Mutations in a minibinder against a DUF2383 domain-containing protein

The target is a DUF2383 domain-containing protein from Eubacteriales.

Target sequence: MNNDEIYLSKMLRGENMGINIYEKYIKKLPEGKYKKEVESFKDEHIRHKTRLVNIMQHRDIEASSEVGFQGKMSELMTSIKLIFKNDPKAVLKEVHKGELMAAKYTEKYLSEFSENIQPDIEKILKEDRERINKINKILNTLSD

Starting binder sequence: LSEPTREGAREFRGAAAEVRRQVRKHAGSGDPDIQRKLRLAQRLVRRARPLLDEQIRRDLREERRRRGQ

All structures here are computed models, so every effect on binding is a prediction rather than a measurement.

1. The first variant is V45W + Q55F, both in the binder's second helix. V45 only grazes the target's I80, while Q55 rests against the target's F69. Predicted binding is reduced, and the starting sequence remains the working design. F55 reaches Q70 as well as F69, but W45 still only grazes I80, and the binder's A41 loses the target's F84. The large rings may shift how the helix sits, though neither can be blamed alone.

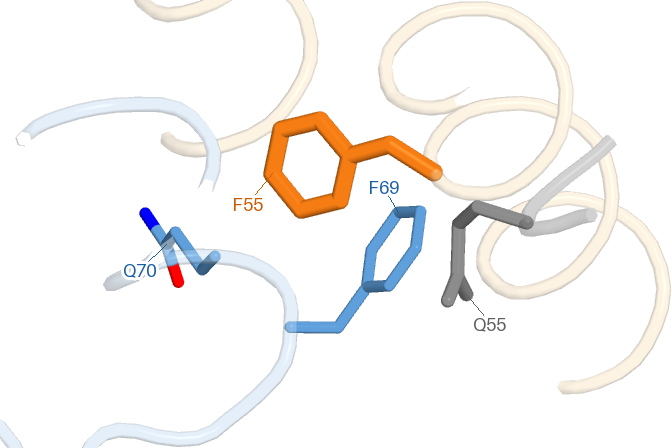
Q55F beside target F69 and Q70, with the old side chain gray, the new one orange and target residues blue. Dashes in these pictures mark polar contacts in a single prediction; the description keeps to bonds found in a majority of the models.

2. G8Y + A15L alters the first helix, where G8 hardly meets the target's M73 and A15 lies against its M77 and I80. Predicted binding is improved, and this variant becomes the working design. Y8 packs against target Q70, M73, S74 and M77, and hydrogen-bonds to S74 and the Q70 backbone. L15 extends to the target's K81, which also forms a salt bridge with binder E11. Both larger side chains probably cover greasy surface that glycine and alanine leave open.

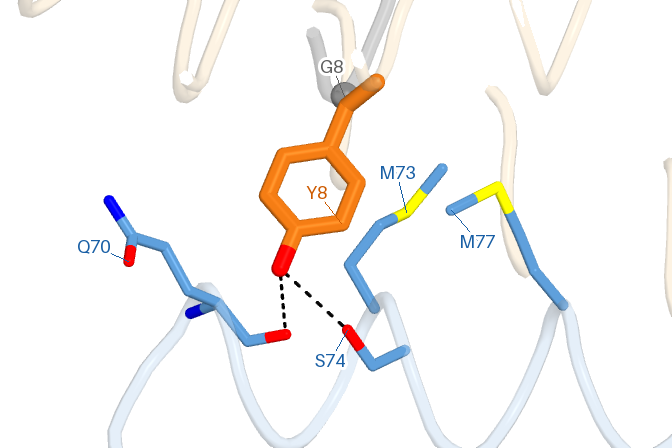
G8Y with target Q70, M73, S74 and M77.

3. In L15S + L52V, the leucines being replaced contact target M77, I80 and K81 (L15) and M73 (L52). The variant scores below the working design and is set aside. V52 keeps its partner, but S15 scarcely reaches any of its own, and binder F12 and A48 lose M73. A small polar serine is likely a poor cover for methionine and isoleucine.

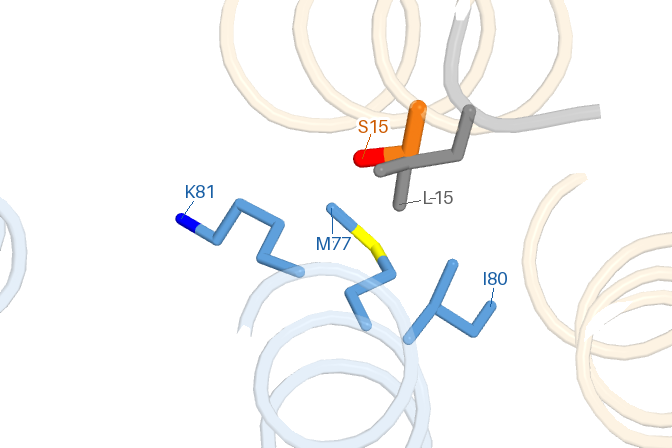
L15S with target M77, I80 and K81.

4. Y8L + A48S replaces the tyrosine that hydrogen-bonds to target Q70 and S74 and an alanine lying against target M73 and L76. Predicted binding is essentially unchanged, so the working design stays. L8 packs against Q70, M73 and M77 without hydrogen bonds, and S48 retains M73. Binder E3 and E7 gain salt bridges to the target's K104, which may offset the losses. Alternatively, nonpolar packing may supply much of what position 8 offers.

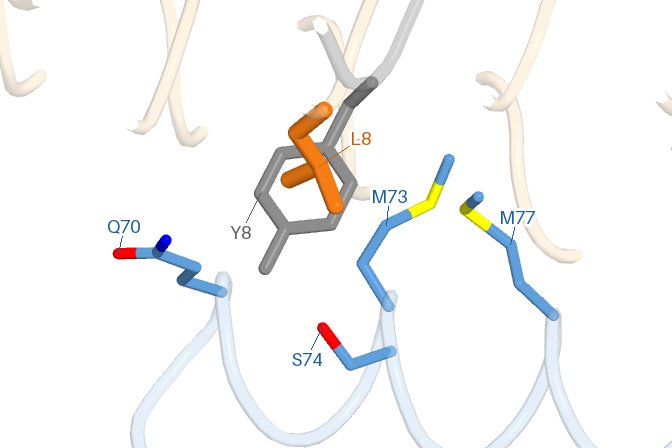
Y8L with target Q70, M73, S74 and M77.

5. L15V + L38Y changes the leucine spanning target M77, I80 and K81, along with one that contacts target F84. Predicted binding is reduced, and neither mutation is kept. Y38 still meets F84, whereas V15 loses M77, and binder F12 and A48 lose M73. Valine is hydrophobic but perhaps too short here. The salt bridges to K104 reappear, so they do not guarantee a good outcome.

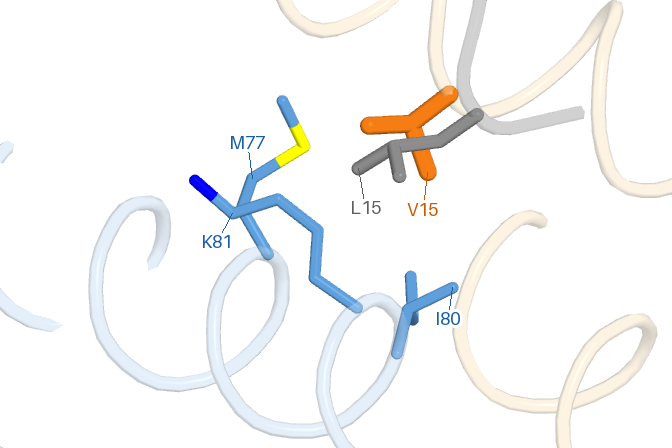
L15V with target M77, I80 and K81.

6. L15Y + A48Y puts a tyrosine in each helix, where L15 covers target M77, I80 and K81 and A48 meets target M73 and L76. This variant scores far below the working design and is dropped. The model cannot place the binder reliably, so no new contacts can be read. One or both rings may be too large for these closely packed sites.

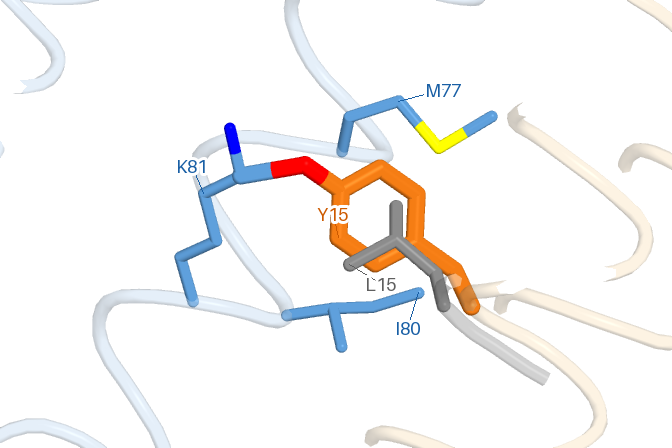
L15Y with target M77, I80 and K81.

7. The next variant, L44N + L51W, replaces second-helix leucines that lie against target S79 and I80 (L44) and F69 (L51). Predicted binding is sharply reduced, and the working design stands. N44 contacts L76 and I80, while W51 contacts F69 and K72. Although contact persists, a polar amide between nonpolar side chains may be costly, and so may tryptophan's bulk.

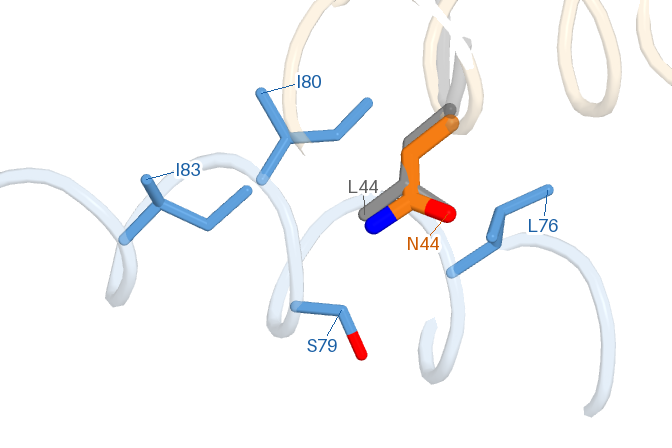
L44N with target L76, S79, I80 and I83.

8. L15N + L51P exchanges the leucine on target M77, I80 and K81 and the one on target F69. The pair scores far below the working design and is not retained. N15 touches the same residues as leucine, P51 trades F69 for M73, and binder Y8, F12 and A48 each lose a methionine contact. Proline probably distorts the second helix, and asparagine offers a polar surface to largely nonpolar partners.

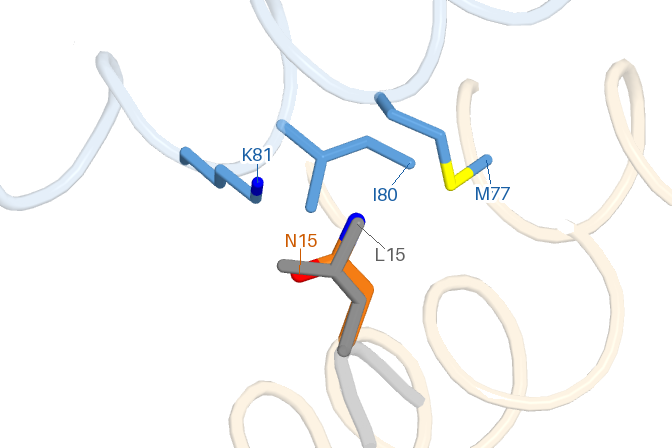
L15N with target M77, I80 and K81.

9. In L44Y + L52Y, the outgoing L44 contacts target S79 and I80, and L52 contacts target M73. Predicted binding is greatly reduced, leaving the working design in place. Y44 adds I83, but Y52 hardly reaches M73, which binder F12 and A48 also lose. The rings may disturb the fit around this methionine, and new contacts from binder E54 and R58 to target F69 do not compensate.

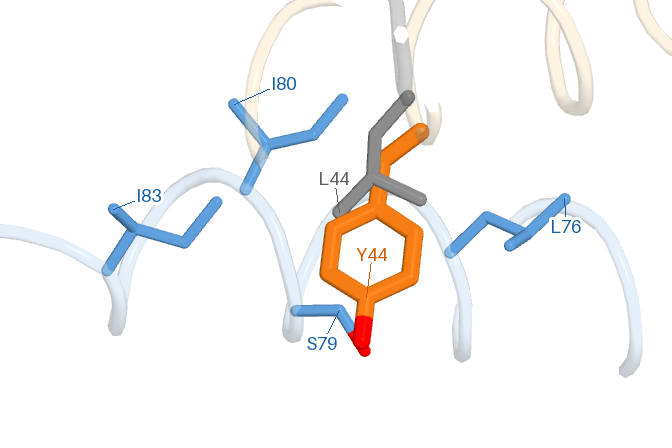
L44Y with target L76, S79, I80 and I83.

10. E7R + V45A reverses the charge of a glutamate hydrogen-bonded to target Y105 and shortens the valine that grazes target I80. Predicted binding is about the same, and the mutations are not carried forward. R7 lies against the target's M101 instead, while A45 remains marginal. Neither original side chain appears essential.

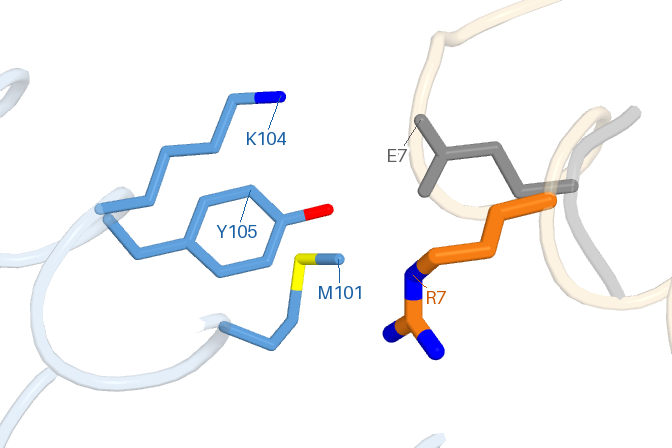
E7R with target M101, K104 and Y105.

11. K25R + L51V pairs a first-helix lysine that has no stable target contact with the leucine on target F69. Predicted binding is improved, making this the new working design. R25 likewise has no stable partner, while V51 contacts both F69 and M73. The compact valine may fit better there. However, L51 also reaches M73 in several unimproved variants, so that contact does not fully explain the gain.

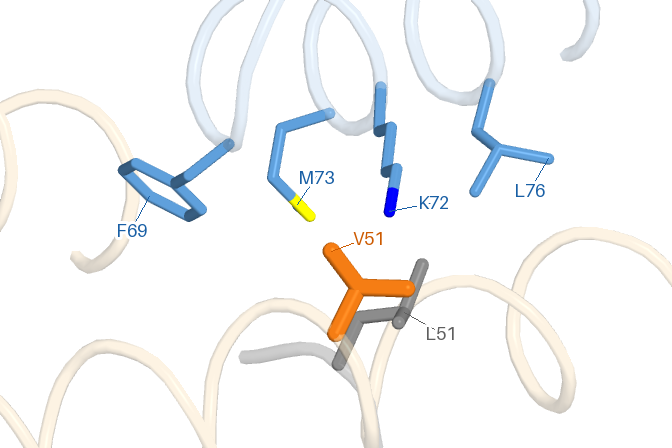
L51V with target F69, K72, M73 and L76.

12. Y8F + V19T removes the hydroxyl from Y8, which hydrogen-bonds to target Q70 and S74, and adds one to a valine that only brushes target I80. The variant scores below the working design and is discarded. F8 retains most of the packing but no hydrogen bonds, and T19 remains marginal. Binder F12 loses target M77, and binder R47 loses target L76. The hydroxyl may help position the ring, but Y8L + A48S is tolerated without it, so V19T could also be responsible.

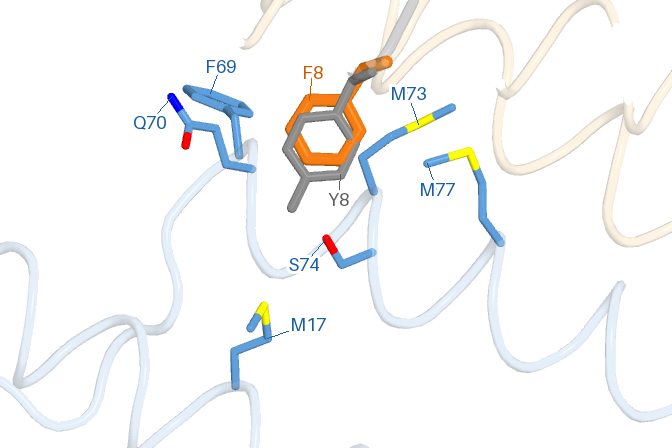
Y8F with target M17, F69, Q70, M73, S74 and M77.

13. K37I + A41Y lies early in the second helix, where K37 rests on target I83 and A41 on target F84. Predicted binding is strongly reduced, and the working design is kept. No reliable bound arrangement emerges, leaving the new contacts unknown. An alanine already touching F84 probably leaves little room for tyrosine, although K37I is not tested separately.

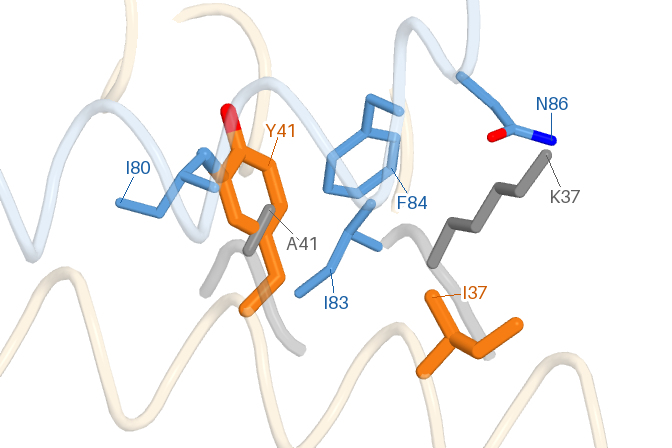
A41Y and K37I with target I80, I83, F84 and N86.

14. L15A + R47Q restores the starting alanine in place of the leucine on target M77, I80 and K81, and replaces an arginine lying against target L76. It scores far below the working design and is not adopted. Q47 keeps L76, but A15 only skims M77 and I80, and binder Y8 loses its hydrogen bond to the target's Q70 backbone. This suggests that leucine's reach helps seat the first helix, though the lost charge at 47 may also matter.

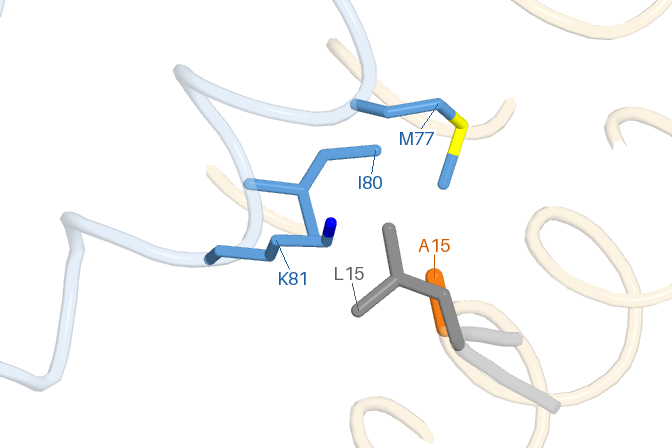
L15A with target M77, I80 and K81.

15. Q22K + Q55M replaces glutamines at opposite ends of the interface, with Q22 on target F84 and Q55 on target F69. Predicted binding is improved, and both mutations enter the working design. K22 keeps F84, which binder K37 now also touches, and M55 contacts F69, Q70 and M73. Flexible, nonpolar methionine may follow this surface better than glutamine or the rigid phenylalanine tried earlier, but its effect cannot be separated from that of Q22K.

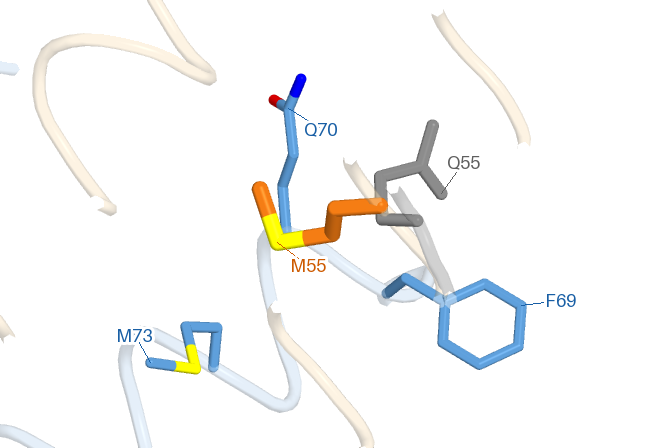
Q55M with target F69, Q70 and M73.

16. Y8F + A48E changes the tyrosine bonded to target Q70 and S74 and the alanine against target M73 and L76. Predicted binding is greatly reduced, so the working design is retained. F8 again lacks hydrogen bonds, and E48 lies against M73, L76 and M77. The drop exceeds that of Y8F + V19T, which suggests a penalty for placing a charge among these nonpolar residues.

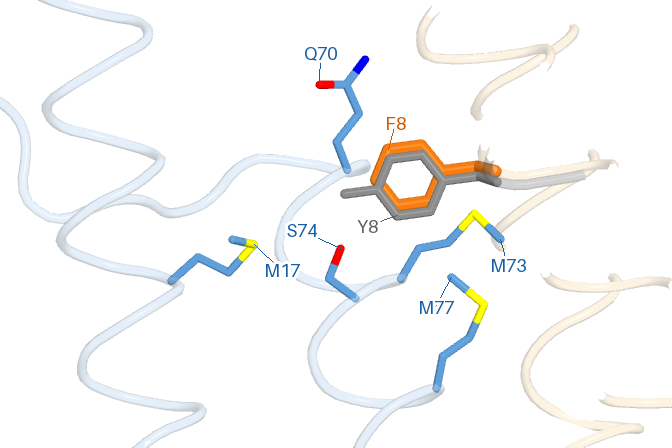
Y8F with target M17, Q70, M73, S74 and M77.

The best design carries G8Y + A15L + Q22K + K25R + L51V + Q55M. It scores far above the starting binder in predicted binding, and its interface is modelled with confidence.

Final binder sequence: LSEPTREYAREFRGLAAEVRRKVRRHAGSGDPDIQRKLRLAQRLVRRARPVLDEMIRRDLREERRRRGQ

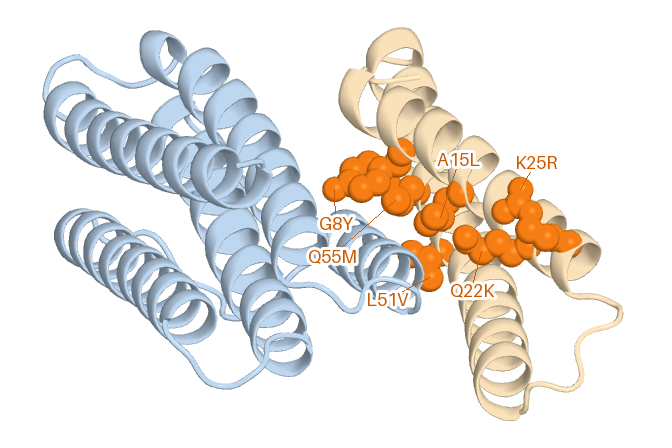
The final complex, with the target pale blue, the binder pale orange and side chains that differ from the start as orange spheres.

The predictions favor a binder that covers the target's hydrophobic stretch of F69, M73, L76, M77, I80, I83 and F84 with closely fitting side chains. On the binder's first helix, they favor leucine at 15 against M77 and I80, and tyrosine at 8, where leucine is also tolerated. On the second, they favor small residues at 41 and 48, leucines at 44 and 52, valine at 51 and methionine at 55. Peripheral salt bridges to the target's K104 appear less decisive.

Because every variant changes two residues, the warnings for individual positions remain inferences. The predictions argue against shorter or polar residues at 15, asparagine at 44, a charge at 48 and proline within the helix. They also disfavor large aromatic rings at 15 and along the contacting face of the second helix, where fit seems to matter more than added bulk.